User: In an acyl carrier protein, one serine stands out as the attachment point for the arm that carries acyl chains. My target is such a protein from Nocardiaceae, possibly just one domain of it, and my binder is a nanobody.

Target: MSETLAGVADIATAFGSATGISRDLRPDDSLTKDLGIDSIASIEMMGLLESRFGVNLIDNPRIVGTETVLQLVDLINDLQTGRVA

Starting nanobody: EVQLLESGGGLVQPGGSLRLSCAASGRTSSILAMGWFRQAPGKGREFVATIVWIFSIKYYGDSVKGRFTISRDNSKNTAYLQMNSLRAEDTAVYYCAAATTPTMTGSEPSDYDYWGQGTQVTVSS

In silico complex, binder last:
Amino acid sequence: MSETLAGVADIATAFGSATGISRDLRPDDSLTKDLGIDSIASIEMMGLLESRFGVNLIDNPRIVGTETVLQLVDLINDLQTGRVA
Amino acid sequence: EVQLLESGGGLVQPGGSLRLSCAASGRTSSILAMGWFRQAPGKGREFVATIVWIFSIKYYGDSVKGRFTISRDNSKNTAYLQMNSLRAEDTAVYYCAAATTPTMTGSEPSDYDYWGQGTQVTVSS
């Protein structure tokens, strides 16, 4: 039983679902400056990613300092690997 | 229950700067955003700025954009409003507000569940 780890594509799927915008994301894309994620979209994305990966993002202090797509991926995977490790 | 305590208000000359702080206490882990509103005599509450905890998303009212900066500490406990290039029209009582529900746009008073008592900012020569 392997755990599902997040990738950039999973962030793109949540972004698309929350905003209606389908695009490829780069790891260094800024969530706010490059993707333009607003407060409503951010909450919707957190719900989708939390449900998909079984993690709690919205209450995690690191979410405040998460600026890029890769940082969000790393946060999710850190929470997942803490369960598998 | 969340309690909010503003500080940093006072008297300042035009062109000066002030930094407001809003310290949250109580059930602060439920806070999703903090914002600042202001009310001058005879006017309604005007949106100044908000910071959304998720990704530190920031919004500003048109009248303060480029002059005011909202920020937060690395916890959900404190928000700051740096006010530069102050003008007489910035004179108002400044209120800190906190939201604990996910329906925020951040710019409406109804988006916020908790309010501080306000701090006076006076810009006068």

How do they meet?

Advisor: Everything I say about structures and binding comes from computation, not measurement. Numbering runs sequentially along each chain, not by an antibody scheme. That serine is the target's Ser39, approached by the nanobody's CDR2 and CDR3 loops. Beside it, CDR2 lies across a largely hydrophobic patch that includes target Ile43, Met46, Ile58 and Ile63. Each variant is compared with the baseline, the best design so far.

User: What do Leu32Val in CDR1 and Ile54Met in CDR2 do to the nanobody?

Advisor: They are predicted to weaken binding greatly. Leu32 rests against target Ile58, and Ile54 against Ser42, Ile43, Met46 and Ile58, but the variant cannot be placed reliably. Valine is shorter and methionine unbranched, so either might spoil the fit.

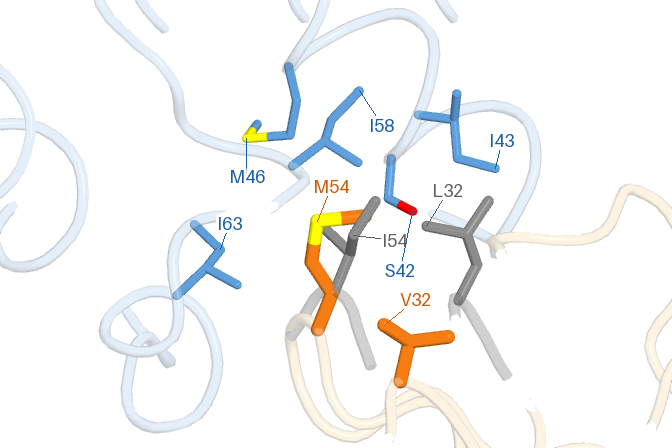
Ile54Met and Leu32Val near target Ile43, Met46 and Ile58, with old side chains gray, new ones orange and target residues blue. In every panel, a dashed line is a polar contact in that particular model; the discussion ignores those that don't recur across predictions.

User: How about Ser30Arg and Leu32Phe in CDR1, with Met104Asn in CDR3?

Advisor: This is a better predicted binder and becomes the baseline. Position 32 shifts from target Ile58 to Ile43, where a broad ring may cover more hydrophobic surface. Asn104 loses methionine's backbone hydrogen bond to target Ser39 and only grazes Ser39 and Ile40. Position 30 has no stable contact either way. No substitution can be credited alone.

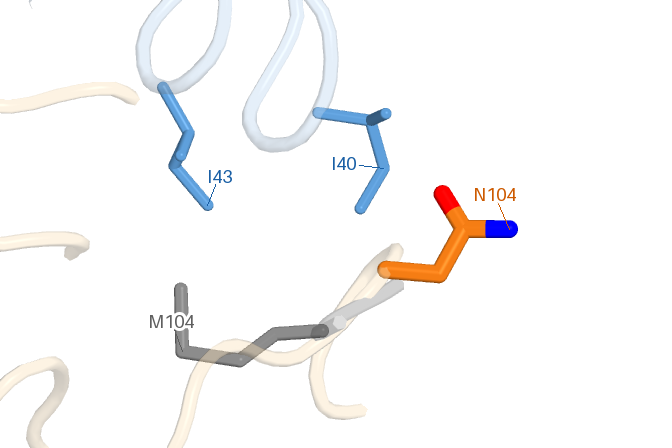
Met104Asn beside target Ile40 and Ile43.

User: And Ile54Val with Ile57Leu, both in CDR2?

Advisor: Binding is predicted to diminish sharply, and no dependable pose emerges. Valine offers the hydrophobic patch one carbon fewer, while leucine reshapes a side chain that lies against target Asp38. Even conservative substitutions may disturb a close fit.

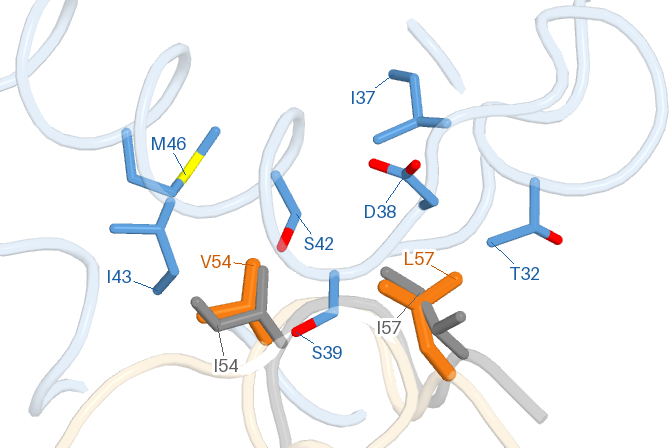
Ile54Val and Ile57Leu near target Asp38, Ser42, Ile43 and Met46.

User: What about Ser29Val in CDR1 and Trp53Gln in CDR2?

Advisor: The pair is predicted to boost binding and is carried forward. Trp53 lies against target Pro61, Ile63 and Val64, whereas the smaller, polar glutamine hydrogen-bonds to the backbone of Ile58. Position 29 still makes no lasting contact, but the nanobody's Arg30 gains a salt bridge with target Asp59. Removing the bulky ring may let the loops settle differently.

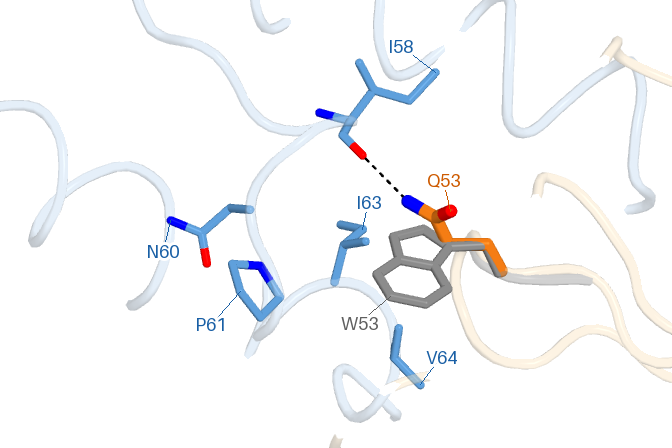
Trp53Gln among target Ile58, Pro61, Ile63 and Val64.

User: Suppose we add Val52Thr in CDR2 and Gly106Tyr in CDR3?

Advisor: The variant is more likely to bind, by the model, and takes over as the baseline. Thr52 brushes target Ser39, as valine does. Tyr106 hydrogen-bonds to that serine, which glycine does not reach, a plausible but unisolated source of the gain. Meanwhile, the nanobody's Arg30 settles against target Ile58, and Gln53 loses its hydrogen bond, so that bond appears dispensable.

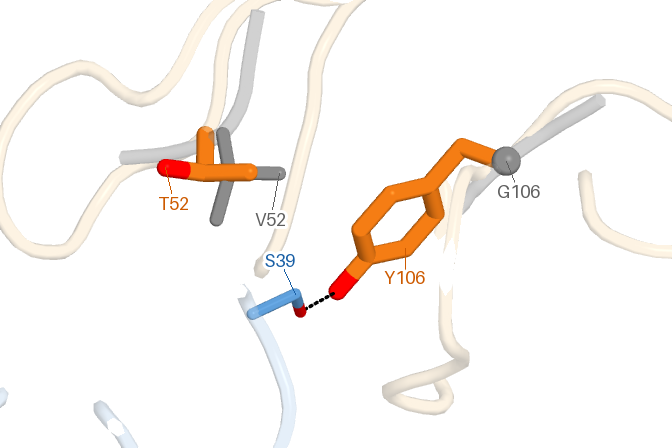
Val52Thr and Gly106Tyr around target Ser39.

User: What happens with Tyr59Phe in CDR2, plus Asn104Thr and Tyr106Glu in CDR3?

Advisor: They give a much poorer predicted binder. Without its hydroxyl, position 59 loses the hydrogen bond to target Ser39's backbone, and the nanobody's Phe32 leaves target Ile43. Thr104 leans on Ile40, Glu106 keeps a bond to Ser39, and Gln53 regains its bond to Ile58, evidently without compensating. Glutamate may also be unwelcome near the target's acidic Asp38.

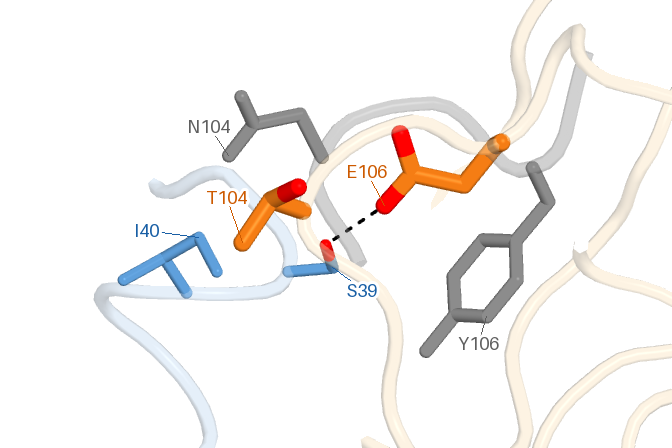
Asn104Thr and Tyr106Glu beside target Ser39 and Ile40.

User: And Ile54Tyr with Phe55Ala in CDR2?

Advisor: The model finds this far less likely to bind and gives it no trustworthy pose. Phe55 normally nestles among target Leu31, Ile37, Ser42, Met46, Ile63, Thr66 and Leu72, with a backbone-to-backbone hydrogen bond to Ile63. Alanine would leave that pocket mostly empty, while tyrosine may crowd position 54.

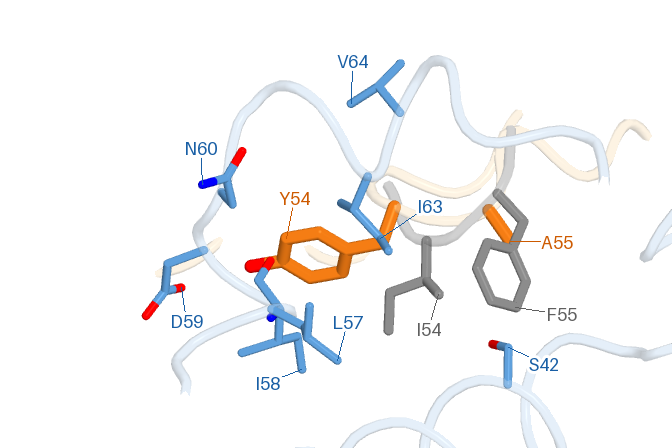
Phe55Ala and Ile54Tyr, overlaid on the earlier pose, near target Ser42, Ile58 and Ile63.

User: How does Ser56Thr with Tyr59Phe fare, both in CDR2?

Advisor: Predicted binding weakens markedly, and the placement becomes uncertain. In the baseline, Ser56 and Tyr59 hydrogen-bond to the target backbone at Val64 and Ser39, respectively. Phenylalanine lacks the hydroxyl; threonine keeps one, but its extra methyl might not fit.

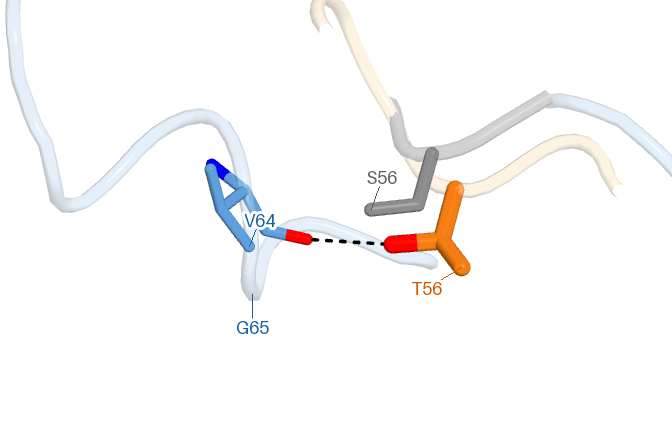
Ser56Thr beside target Val64 and Gly65.

User: What of Ile31Leu in CDR1, with Ala99Ser and Glu108Gly in CDR3?

Advisor: These are predicted to diminish binding. None of the positions touches the target consistently before or after, so contacts do not explain the result. An effect on loop shape is possible.

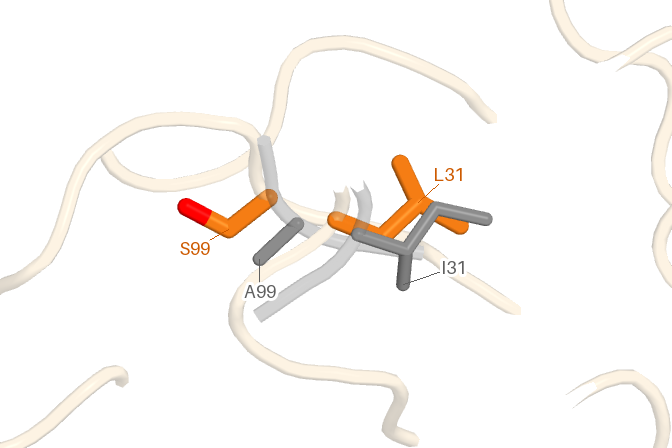
Ile31Leu and Ala99Ser, with no target residue close enough to draw.

User: Consider Thr52Ser and Ile54Met in CDR2, with Pro102Leu in CDR3.

Advisor: That is a far poorer predicted binder, with no credible docked arrangement. Thr52 only skims target Ser39, but Ile54 fills part of the hydrophobic patch and Pro102 rests on Ile43. Replacing branched isoleucine and rigid proline with more flexible residues could loosen both loops.

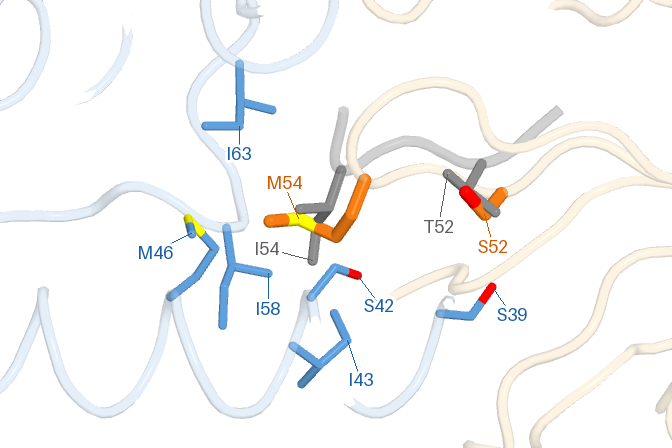
Ile54Met and Thr52Ser near target Ser39, Ile43, Met46 and Ile58.

User: And Arg30Gln, Ile54Arg and Tyr106His, one in each CDR?

Advisor: Together they are predicted to weaken binding severely, leaving the pose unresolved. Glutamine lacks the charge to pair with target Asp59, arginine brings charge to the hydrophobic patch, and histidine may not reach Ser39 as tyrosine does. Any could contribute.

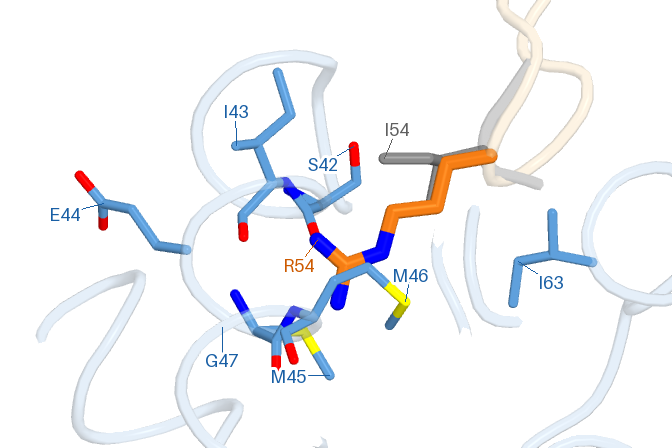
Ile54Arg, overlaid on the earlier pose, near target Ser42, Ile43 and Met46.

User: What about Arg30Thr in CDR1, with Phe55Ser and Ile57Val in CDR2?

Advisor: By the model, binding becomes much less likely, and no convincing complex forms. Threonine cannot make the salt bridge to target Asp59, small polar serine cannot fill Phe55's pocket, and valine has less surface to offer Asp38.

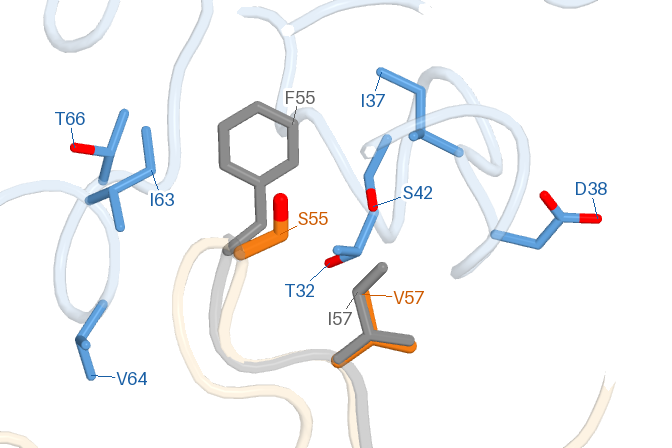
Phe55Ser and Ile57Val, overlaid on the earlier pose, near target Ile37, Asp38 and Ile63.

User: How about Arg30Gly in CDR1 with Asn104Gln in CDR3?

Advisor: A large drop in binding is predicted. Gly30 merely grazes target Asp59, losing both the salt bridge and the contact with Ile58. Gln104 stays peripheral like asparagine, brushing Asp38 as well as Ser39 and Ile40. Losing the arginine therefore seems the likelier cause.

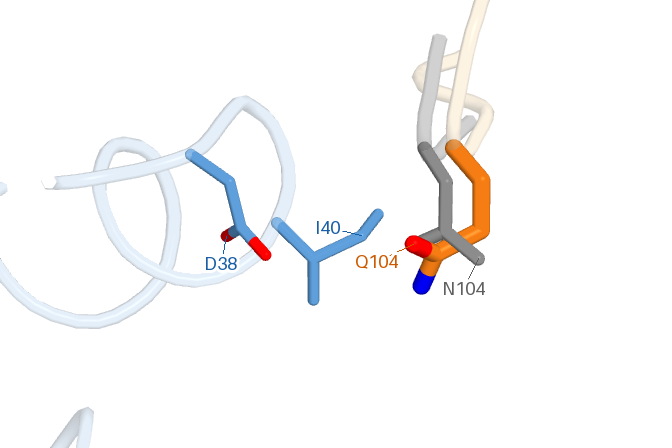
Asn104Gln beside target Asp38 and Ile40.

User: And Ile54Gln in CDR2 with Asn104Gly in CDR3?

Advisor: The pair is predicted to diminish binding greatly, and the variant finds no reliable position. Glutamine puts a polar amide where isoleucine meets target Ile43, Met46 and Ile58. Asn104 has little contact to lose, though glycine could slacken its loop.

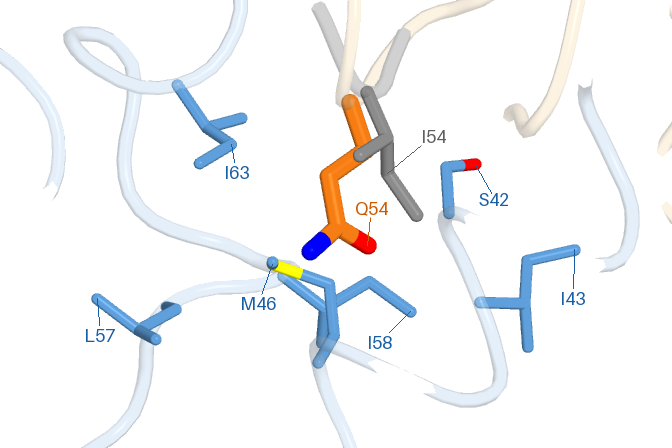
Ile54Gln, overlaid on the earlier pose, among target Ile43, Met46 and Ile58.

User: What do Tyr59Asp in CDR2 and Pro102Leu in CDR3 do?

Advisor: They make a much poorer predicted binder. The short aspartate gives up tyrosine's bond to target Ser39 and makes no stable contact. Leu102 reaches Ile40 as well as Ile43, and the nanobody's Ile54 gains target Ile63. However, Phe32 leaves target Ile58, which it also touches in the baseline, and Phe55 loses Thr66 and its backbone bond to Ile63, suggesting that the whole interface shifts.

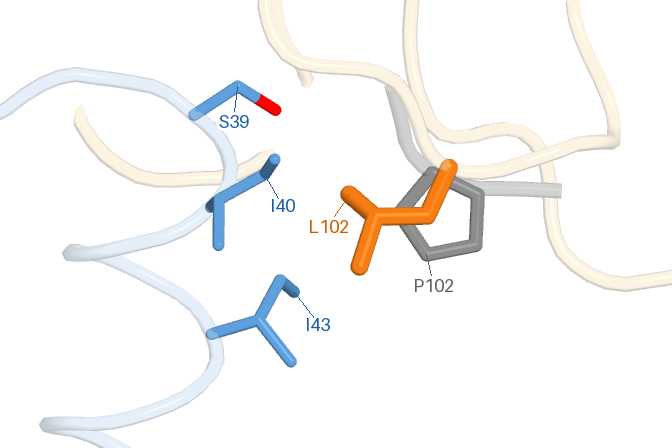
Pro102Leu near target Ser39, Ile40 and Ile43.

User: And Pro102Ile with Thr103Leu, both in CDR3?

Advisor: This is far less likely to bind, by the model. Ile102 adds target Ile40 to proline's contact with Ile43, and position 103 keeps its backbone hydrogen bond to Ser39, but the nanobody's Phe32 loses target Ile58. The contacts hardly explain so large a drop; proline's rigidity may matter more than added surface.

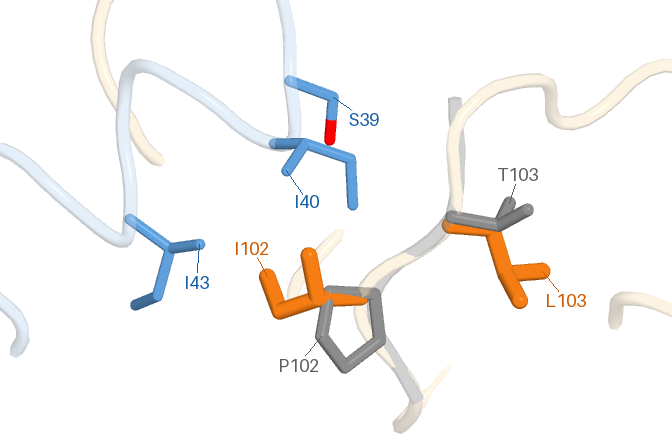
Pro102Ile and Thr103Leu near target Ser39, Ile40 and Ile43.

User: What happens with Ile54Arg and Ser56His in CDR2?

Advisor: They are predicted to weaken binding substantially, with no well-defined pose. Burying arginine in isoleucine's hydrophobic site is probably costly, and histidine may be too bulky to reproduce serine's bond to the backbone of target Val64.

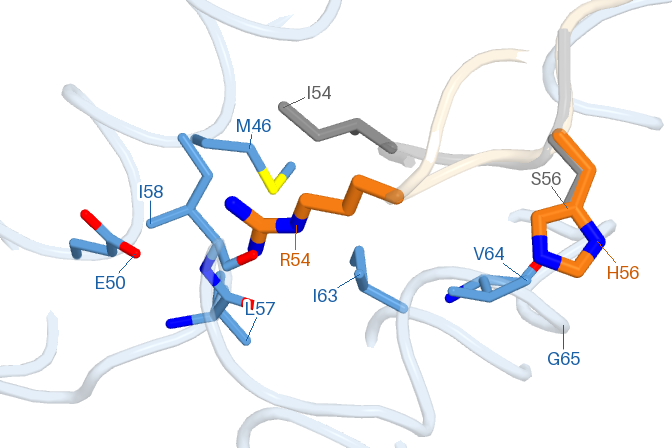
Ile54Arg and Ser56His, overlaid on the earlier pose, near target Met46, Ile58 and Val64.

User: How about Phe32Lys in CDR1 with Phe55Trp in CDR2?

Advisor: Predicted binding diminishes steeply, and the model cannot settle on a placement. Lysine brings charge where Phe32 covers target Ile43 and Ile58. Tryptophan remains aromatic but may overfill Phe55's pocket. Their effects cannot be separated.

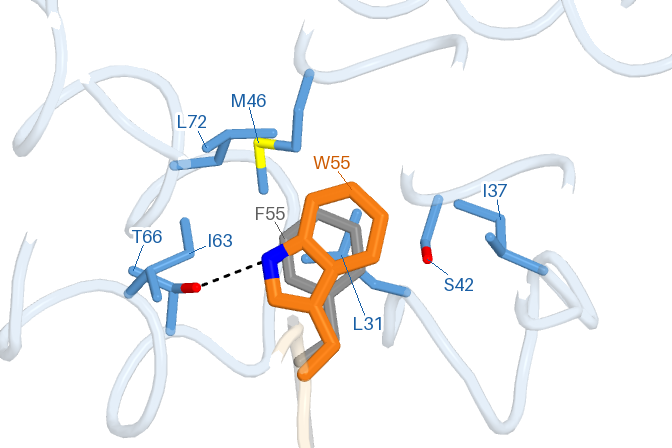
Phe55Trp among target Leu31, Ile37, Met46, Ile63 and Leu72.

User: Which design comes out best overall?

Advisor: The one carrying Ser29Val, Ser30Arg, Leu32Phe, Val52Thr, Trp53Gln, Met104Asn and Gly106Tyr. It is a far better predicted binder than the start, although confidence in its interface is only moderate.

Final nanobody: EVQLLESGGGLVQPGGSLRLSCAASGRTVRIFAMGWFRQAPGKGREFVATITQIFSIKYYGDSVKGRFTISRDNSKNTAYLQMNSLRAEDTAVYYCAAATTPTNTYSEPSDYDYWGQGTQVTVSS

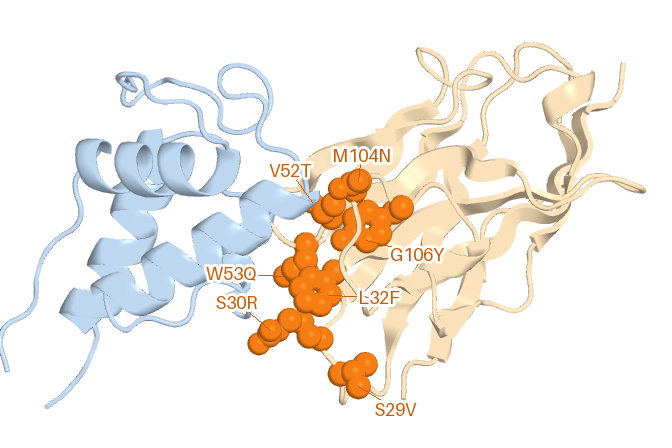
The whole final complex, with the target pale blue, the nanobody pale orange and side chains that differ from the start as orange spheres.

User: So what does this target want from a binder?

Advisor: The predictions favor a snug hydrophobic core: the binder's Phe55 in the pocket lined by target Leu31, Ile37, Met46, Ile63 and Leu72, and branched Ile54 against Ile43, Met46 and Ile58. Aromatic Phe32, rigid Pro102 and Ile57 flank that core.

Around it, they favor well-placed polar groups: long, positive Arg30 for target Asp59, small Ser56 for the Val64 backbone, and Tyr59, Tyr106 and the backbone of Thr103 for hydrogen bonds to Ser39. Position 53 needs no large ring.

They disfavor resizing the core residues or making them polar or charged, removing Tyr59's hydroxyl or Arg30's charge, and trading Pro102 for a larger hydrophobic residue. Because every variant combines substitutions, these preferences remain inferences, best supported at positions 54 and 55, where every replacement tried comes with a large predicted loss of binding.